# Antibody Fv design against a Streptomyces GvpL/GvpF family gas vesicle protein

Target sequence: MTEVITYAYAVARDTDGVLEAELSGLPGVADAPVHLVHTRHCDDEVAAASPVPAQDFQEAALRTHLEDLDWLESVARAHHRVIEALAARTTVLPLRLATVVAA

Starting Fv, numbered sequentially along each chain: VH: EVQLQESGPGLAKPSQTLSLTCSVTGSSITEDYWNWIRKFPGNKLEYMGYIDYGGYTFYNPSLKSQISITRDTSKNHYYLQLNSVTTEDTATYYCARDSDFVAGFDVWGTGTTVTVSS VL: DIVLTQSPASLPVSLGQRATISCRASKSLSVTVLVRLHWYQQKPGQPPKPLIYLTDLLESGVPARFSGSGSGTDFTLNIHPVEEEDAATYYCQHHEFVPTTFGGGTKLEIK

Here is the predicted structure of the unmutated complex.
């Protein structure tokens, strides 16, 4: 059983409620699925996020990984892939690489 | 070594459009994020916006009706356009690079001062 | 917008002593596991120079006498021992919320 932590990609607008279906099958960071979470600001504002392994994305692990260029490139590619998929469909506010929500 | 250099008119009149150029050497503007920041008299810094490696832009909401950021990849230049300026837009304008690796603004231009006065 | 309040605005310090610069955020910045609070050094006639990123990581080429710390709303830059070349204005900056904002600056002066 693997503990997970939330990796956040972007805030986006999902006026029609179809955005998550359009992202179906898109692999995120760590090959994790991409989900939408409604924010507390308004009904059509969503955050795009993935559940990623806590062992690789908690603070101590991230600080170590920041020195590993191959790991960073793989995370960056997945992160940008999700941003591009969202931006093709809606207004997107991208978050920075390695935005992991504190427990 | 990456270097950024701003250029612009130095003086503008109220209601005019301000146009600045950032010339980039040592790196391609088709990588990373390319930003504009300004410093007001009194030393306050304000983030203005970016154009990214793919040509997509982000603008500070406080400036969204005035600001446009564009680029010319063949010259490796990116540009700031600020419409309908007032004396409150008098500042030193910096261009700056931001990488996708969470390190903030790692390379800055030398800055260009623009005075807006009648 | 998040307001970053730096204190003191002016900090006179003797060579060899410790300088402590405070940056207080109007809202907690500890919403992610890597808190994006950065520090810059700016000398007259020069652009800001990156100093510390992610609260406590030194930029390449920055001497070990600089250190950063903090969490939540309270962040600190320390310089010990202070050297002549450290006379400058120091700015904090956050990138946890949109838009990114800067502190008002702290001018370090050697007395």

All structures and outcomes here were computed, and none was measured in an experiment.

## Heavy-chain loops facing target Arg96

The first candidate combined heavy p.Tyr50Leu with heavy p.Asp98Asn and was predicted to bind worse than the starting Fv. Heavy Tyr50, in CDR-H2, had only grazed target Pro94, while heavy Asp98, in CDR-H3, had formed a salt bridge with target Arg96. Asparagine has the shape of aspartate without its charge, so losing that ion pair was a plausible cause. However, the candidate could not be placed reliably on the target, and the two substitutions were not separated.

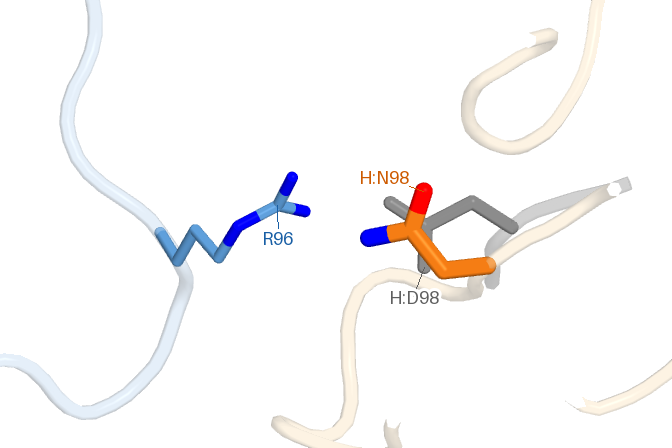
Heavy p.Asp98Asn beside target Arg96, with the old side chain in gray, the new one in orange and the target in blue. The close-ups each come from a single predicted structure, whose polar contacts are dashed; only those that persist from model to model count as bonds in the text.

Heavy p.Asp98Ile with heavy p.Asp100Lys was also predicted to bind worse, so the starting Fv remained the working design. Isoleucine removed the charge that had paired with target Arg96, and lysine replaced an aspartate that had rested against target His80 and hydrogen-bonded to it. No dependable complex emerged, but a more positive CDR-H3 probably suited the target arginine poorly.

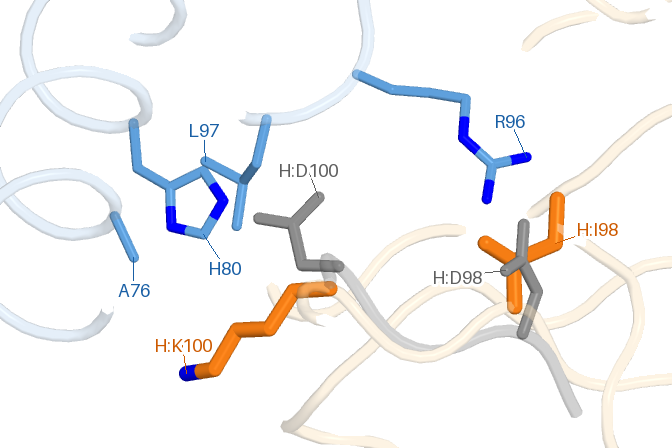
Heavy p.Asp98Ile and p.Asp100Lys with target Ala76, His80, Arg96 and Leu97.

## CDR-L1 along target Val100 and Ala102

With light p.Val33Tyr and light p.Leu34Ile, the Fv was predicted to bind far worse. Light Val33 had nestled among target Glu59, Val100 and Ala102 and shared a main-chain hydrogen bond with that Val100, while light Leu34 had lain against target Leu62. The candidate's placement was uncertain. A bulky tyrosine may have pushed the paired backbones apart, or the β-branched isoleucine may have fitted the target helix less well.

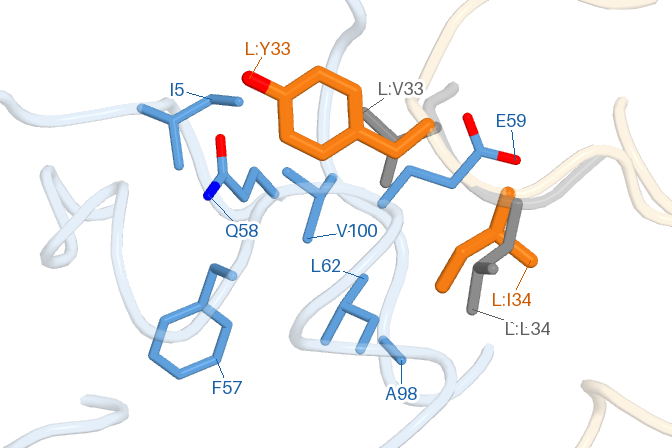
Light p.Val33Tyr and p.Leu34Ile laid onto the working design's pose, near target Glu59, Leu62 and Val100.

## CDR-H2, CDR-L2 and the target helices

The next candidate carried heavy p.Tyr53Leu and light p.Asp56Trp, and it was predicted to bind much worse. The ring of heavy Tyr53 had packed against target His80, and light Asp56 had formed a salt bridge with target Arg63. Leucine lacks a flat aromatic face and tryptophan cannot balance a positive charge, so either could have hurt. No trustworthy pose was available to distinguish them.

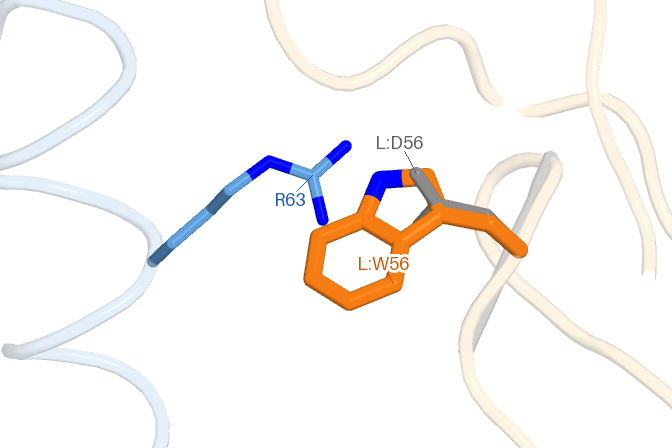
Light p.Asp56Trp laid onto the working design's pose, beside target Arg63.

On its own, heavy p.Tyr53Arg gave a candidate predicted to bind far worse. It exchanged the ring against target His80 for a flexible, positively charged side chain, and the model found no convincing arrangement. Together with the leucine candidate, this suggested that the histidine was best served by an aromatic neighbour.

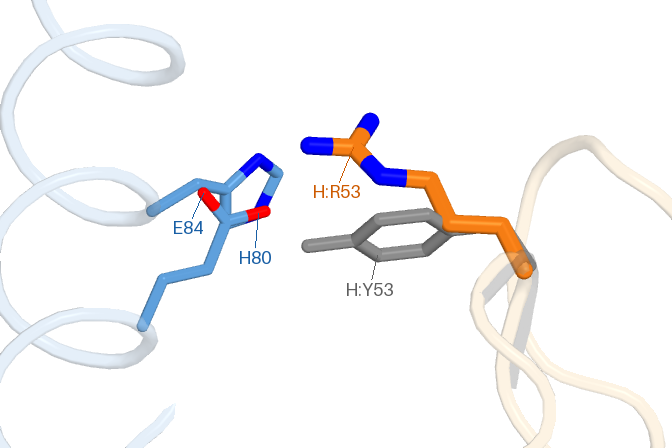
Heavy p.Tyr53Arg laid onto the working design's pose, with target His80 and Glu84.

Heavy p.Tyr50Phe left predicted binding about the same and was not carried forward. The tyrosine had made only glancing contact with target Pro94, and the phenylalanine had no consistent partner on the target. The hydroxyl therefore appeared to contribute little.

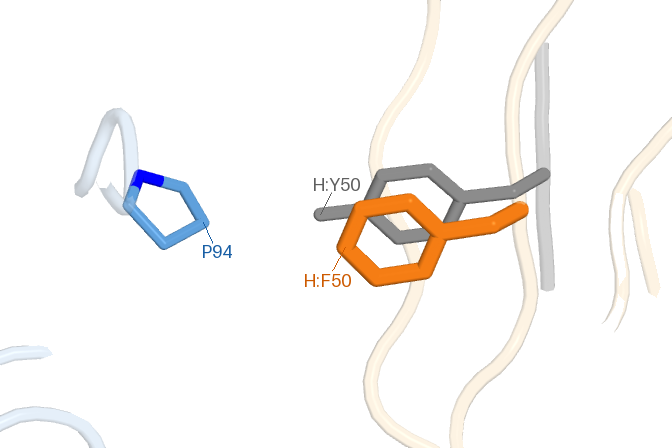
Heavy p.Tyr50Phe near target Pro94.

## The tip of CDR-H3

Heavy p.Phe101Asp was predicted to bind better, and this candidate became the working design. The phenylalanine had made hydrophobic contact with target Leu72 and Leu97. The aspartate instead lay against target Arg96 and Leu97, forming a salt bridge with the arginine and a hydrogen bond to the leucine's backbone. Nearby, heavy Val102 gained contact with target Leu66, while heavy Asp100 lost its hydrogen bond to target His80. The new interactions apparently outweighed those given up.

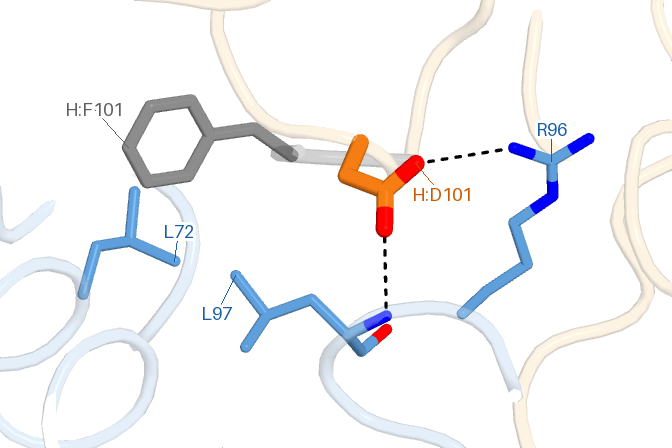
Heavy p.Phe101Asp with target Leu72, Arg96 and Leu97.

## The light-chain rim

Pairing light p.Ser30Thr with light p.Leu54Arg produced an Fv predicted to bind far worse than the new working design. Light Ser30 had scarcely reached target Ala102, whereas the backbone of light Leu54 had hydrogen-bonded to target Arg63. Bringing a second arginine to that spot may have caused repulsion, although no reliable structure supported the idea.

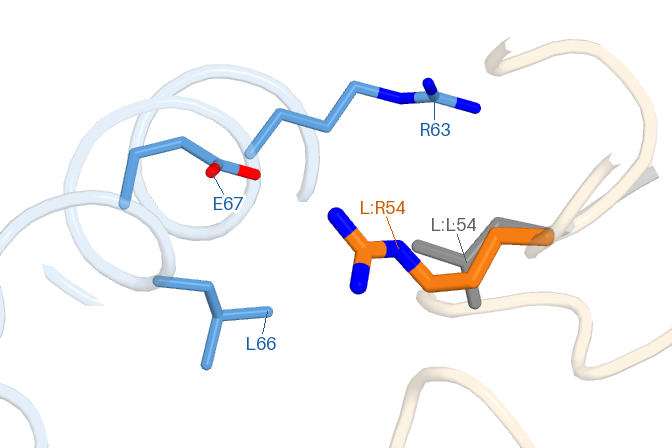
Light p.Leu54Arg with target Arg63, Leu66 and Glu67.

A candidate with light p.Thr55Val and light p.Thr100Ser was predicted to bind better, and both substitutions were kept. Light position 55, in CDR-L2, made no lasting contact with the target before or after. At light position 100, in CDR-L3, serine brushed target Arg96 just as threonine had. These contacts did not explain the gain.

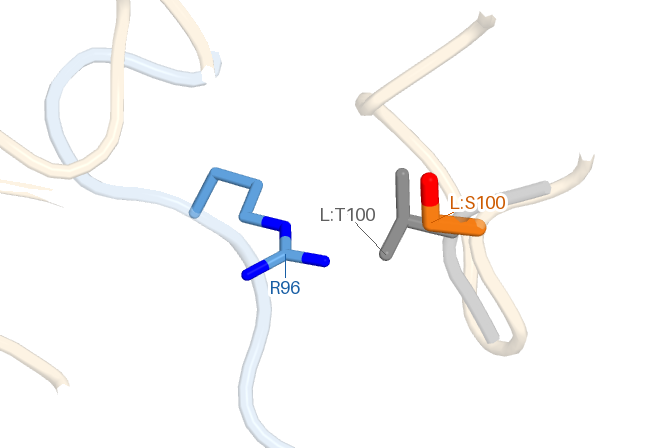
Light p.Thr100Ser near target Arg96.

## CDR-H3 and the neighbouring light-chain loops

The reversion heavy p.Asp101Phe was predicted to bind worse. The restored ring touched target Leu95 and Arg96, but could supply neither the salt bridge to that arginine nor the hydrogen bond to the backbone of target Leu97. Heavy Phe58 also lost contact with target Pro94, and light Glu96 lost a hydrogen bond to target Thr99. In this background, the aspartate's polar contacts seemed more valuable than the ring's packing.

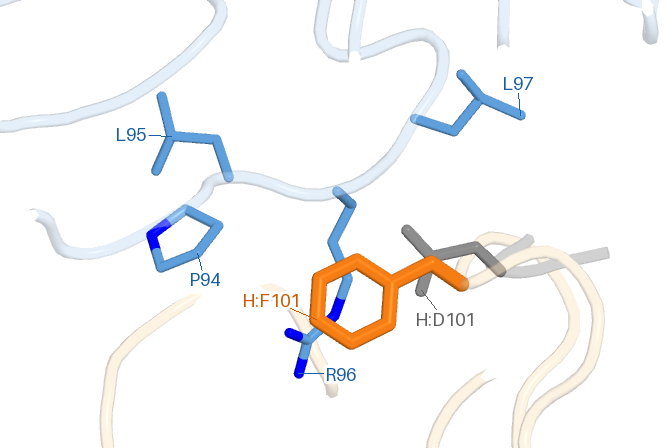
Heavy p.Asp101Phe with target Pro94, Leu95, Arg96 and Leu97.

When heavy p.Asp101Phe came with light p.Leu57Arg, the candidate was predicted to bind far worse. It had no well-defined pose, and the larger drop than with the reversion alone pointed to the light-chain substitution. Light Leu57 had packed against target Arg63, so an added positive charge again seemed ill suited to that site.

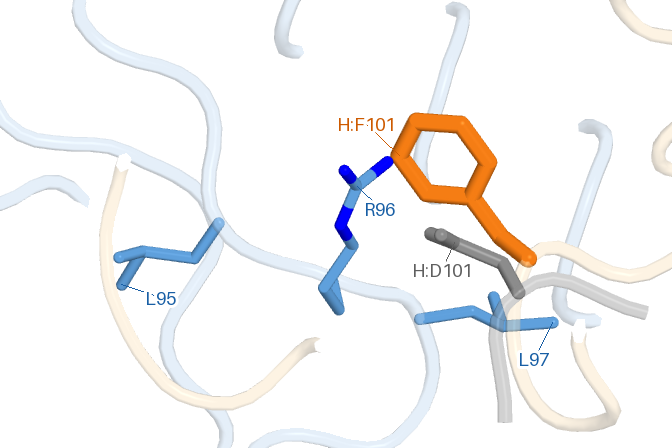
Heavy p.Asp101Phe with target Leu95, Arg96 and Leu97.

Heavy p.Asp98Gly plus light p.Val98Leu was predicted to bind worse. Heavy Asp98 had no stable target contact in this working design, and neither did the glycine. At light position 98, leucine met target Leu93 as valine had. The losses lay elsewhere, between heavy Phe58 and target Pro94 and between light Glu96 and target Thr99. Glycine may have loosened CDR-H3, or the larger leucine may have nudged the Fv aside.

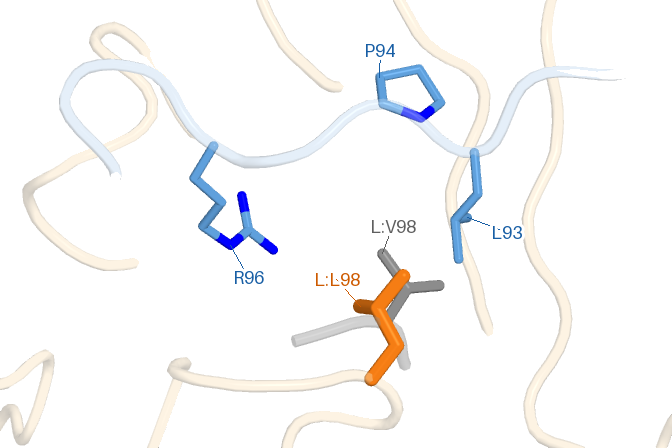
Light p.Val98Leu with target Leu93, Pro94 and Arg96.

Heavy p.Asp101Glu and light p.Leu54Glu together gave an Fv predicted to bind much worse. At heavy position 101, glutamate kept the charge but added length, which may have spoiled the bonds to target Arg96 and the target Leu97 backbone. At light position 54, whose backbone had bonded to target Arg63, a charge again replaced the leucine. The complex was too uncertain to assign blame, but both candidates altering light Leu54 were consistent with a preference for a nonpolar side chain there.

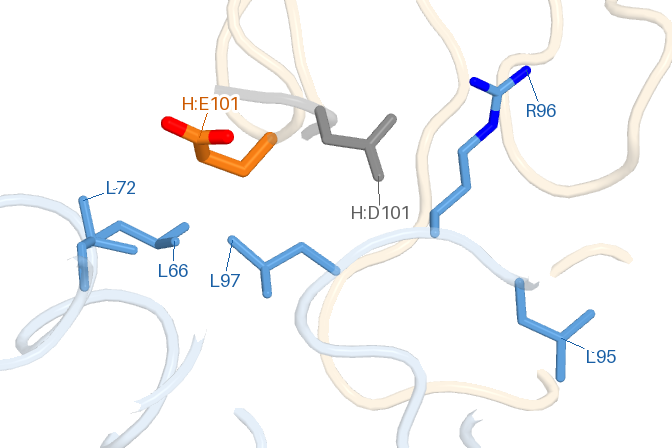
Heavy p.Asp101Glu laid onto the working design's pose, with target Leu66, Leu72, Arg96 and Leu97.

## CDR-L1 beside target Thr99 to Ala102

The candidate bearing light p.Ser30Asp and light p.Thr32Tyr was predicted to bind worse. Light Thr32 had contacted target Val100, and the tyrosine spread across target Thr99, Val100 and Val101. The aspartate, like the serine before it, only skimmed target Ala102. Broader contact thus brought no net benefit, and the contacts left the decline unexplained.

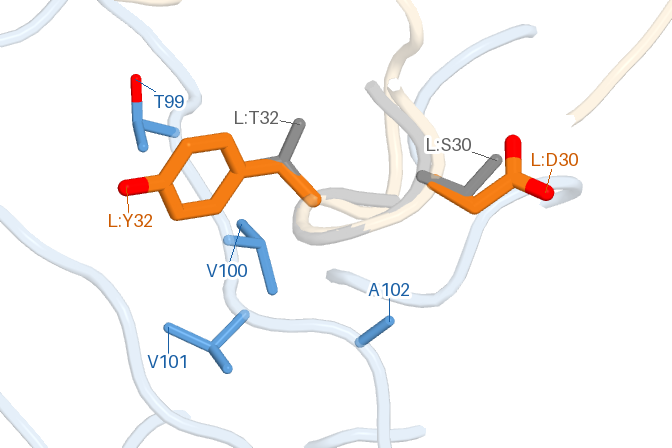
Light p.Ser30Asp and p.Thr32Tyr with target Thr99, Val100, Val101 and Ala102.

## The tip and base of CDR-H3

Heavy p.Asp101Phe combined with heavy p.Gly104Leu was predicted to bind better, and both entered the working design. The Fv shifted on the target, and the aspartate's polar bonds gave way to a ring seated among target Leu66, Leu72, Leu97 and Ala98. Target Arg96 found other partners: a salt bridge with heavy Asp98, a hydrogen bond with the backbone of heavy Ser99, and packing with heavy Tyr33. In exchange, heavy Phe58 left target Pro94, heavy Val102 left target Leu66, and light Val33 left target Leu62.

Because the reversion alone had been unfavorable in the same background, heavy Leu104 made the difference, although it had no more of a steady target contact than the glycine did. It plausibly shaped the loop so that the ring could reach the hydrophobic patch while the arginine stayed paired.

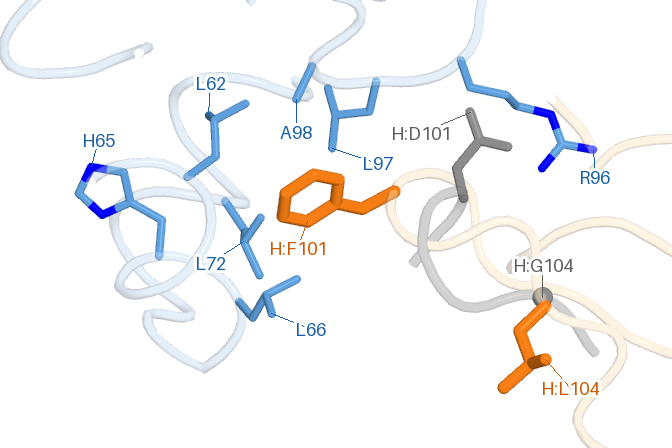
Heavy p.Asp101Phe and p.Gly104Leu with target Leu66, Leu72, Arg96, Leu97 and Ala98.

## CDR-L3 and CDR-L1

With light p.Glu96Gln and light p.Pro99Leu, the Fv was predicted to bind better, and the pair was carried forward. Neither CDR-L3 position held a persistent target contact before or after. Elsewhere, heavy Tyr56 reached target Pro94, light Val33 reached target Gln58, and light Arg36 gained a hydrogen bond to the backbone of target Ala98. Heavy Asp100 lost a hydrogen bond to target His80, heavy Ala103 parted from target Arg96, and light Thr32 parted from target Val100. Removing a charge and a rigid proline may have resettled the loops, but neither substitution could be credited alone.

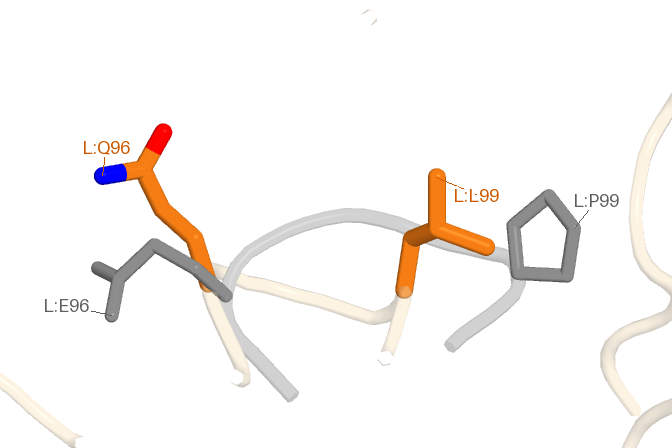
Light p.Glu96Gln and p.Pro99Leu, with no target residue close enough to be drawn.

Light p.Leu34Phe with light p.Phe97Tyr was predicted to bind worse. At light position 34, phenylalanine kept the contact with target Leu62 and extended to target Leu66. At light position 97, tyrosine rested on target Thr99 as phenylalanine had. The contacts gave no clear cause, though crowding by the added bulk was possible.

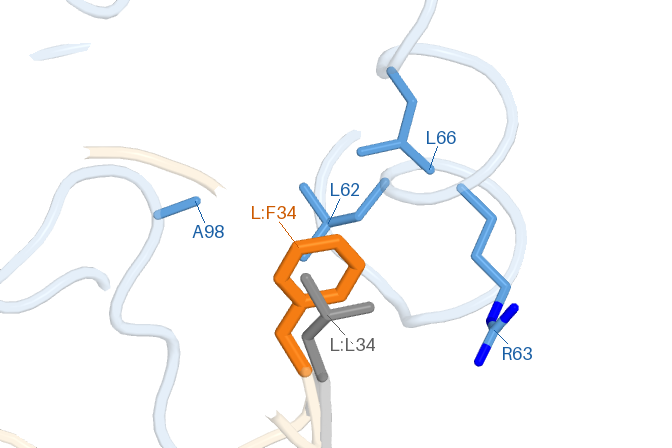
Light p.Leu34Phe with target Leu62, Arg63, Leu66 and Ala98.

## The whole interface

The best design overall carried heavy p.Gly104Leu and light p.Thr55Val, p.Glu96Gln, p.Pro99Leu and p.Thr100Ser, with heavy position 101 back at its original phenylalanine. It was predicted to bind far better than the starting Fv, and its interface was modelled with confidence.

Final Fv: VH: EVQLQESGPGLAKPSQTLSLTCSVTGSSITEDYWNWIRKFPGNKLEYMGYIDYGGYTFYNPSLKSQISITRDTSKNHYYLQLNSVTTEDTATYYCARDSDFVALFDVWGTGTTVTVSS VL: DIVLTQSPASLPVSLGQRATISCRASKSLSVTVLVRLHWYQQKPGQPPKPLIYLVDLLESGVPARFSGSGSGTDFTLNIHPVEEEDAATYYCQHHQFVLSTFGGGTKLEIK

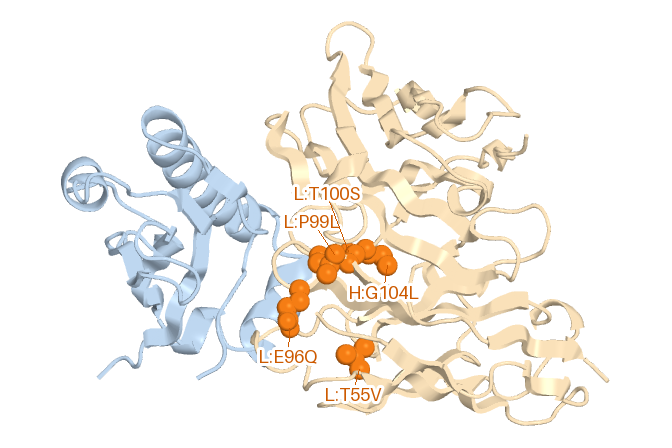
The final complex, with the target in pale blue, the Fv in pale orange and the side chains that differ from the start as orange spheres.

On the heavy chain, the predictions favored an acidic partner for target Arg96, supplied in the best design by Asp98. Heavy position 101 favored aspartate while position 104 was glycine, but the better combination was Leu104 with Phe101 on the target's leucine-rich patch. Aromatic side chains covered the adjoining surface, with heavy Tyr53 at target His80 and heavy Tyr56 at target Ile83 and Pro94.

On the light chain, they favored compact aliphatic residues: Val31 and Val33 pairing backbones with target Ala102 and Val100, Leu34 on target Leu62, Leu54 on target Leu66, and Val98 on target Leu93. Light Arg36 donated hydrogen bonds to the backbone of target Leu97 and Ala98, and light Asp56 balanced target Arg63.

The predictions disfavored arginine at heavy position 53 or light position 57. Less certainly, because the substitutions came in pairs, they argued against removing heavy Asp98 or light Asp56, placing either charge at light position 54, or adding large rings at light positions 32 to 34. All the lasting substitutions lay at positions with little or no target contact, so the predictions favored keeping the contacting side chains and adjusting the loop residues around them.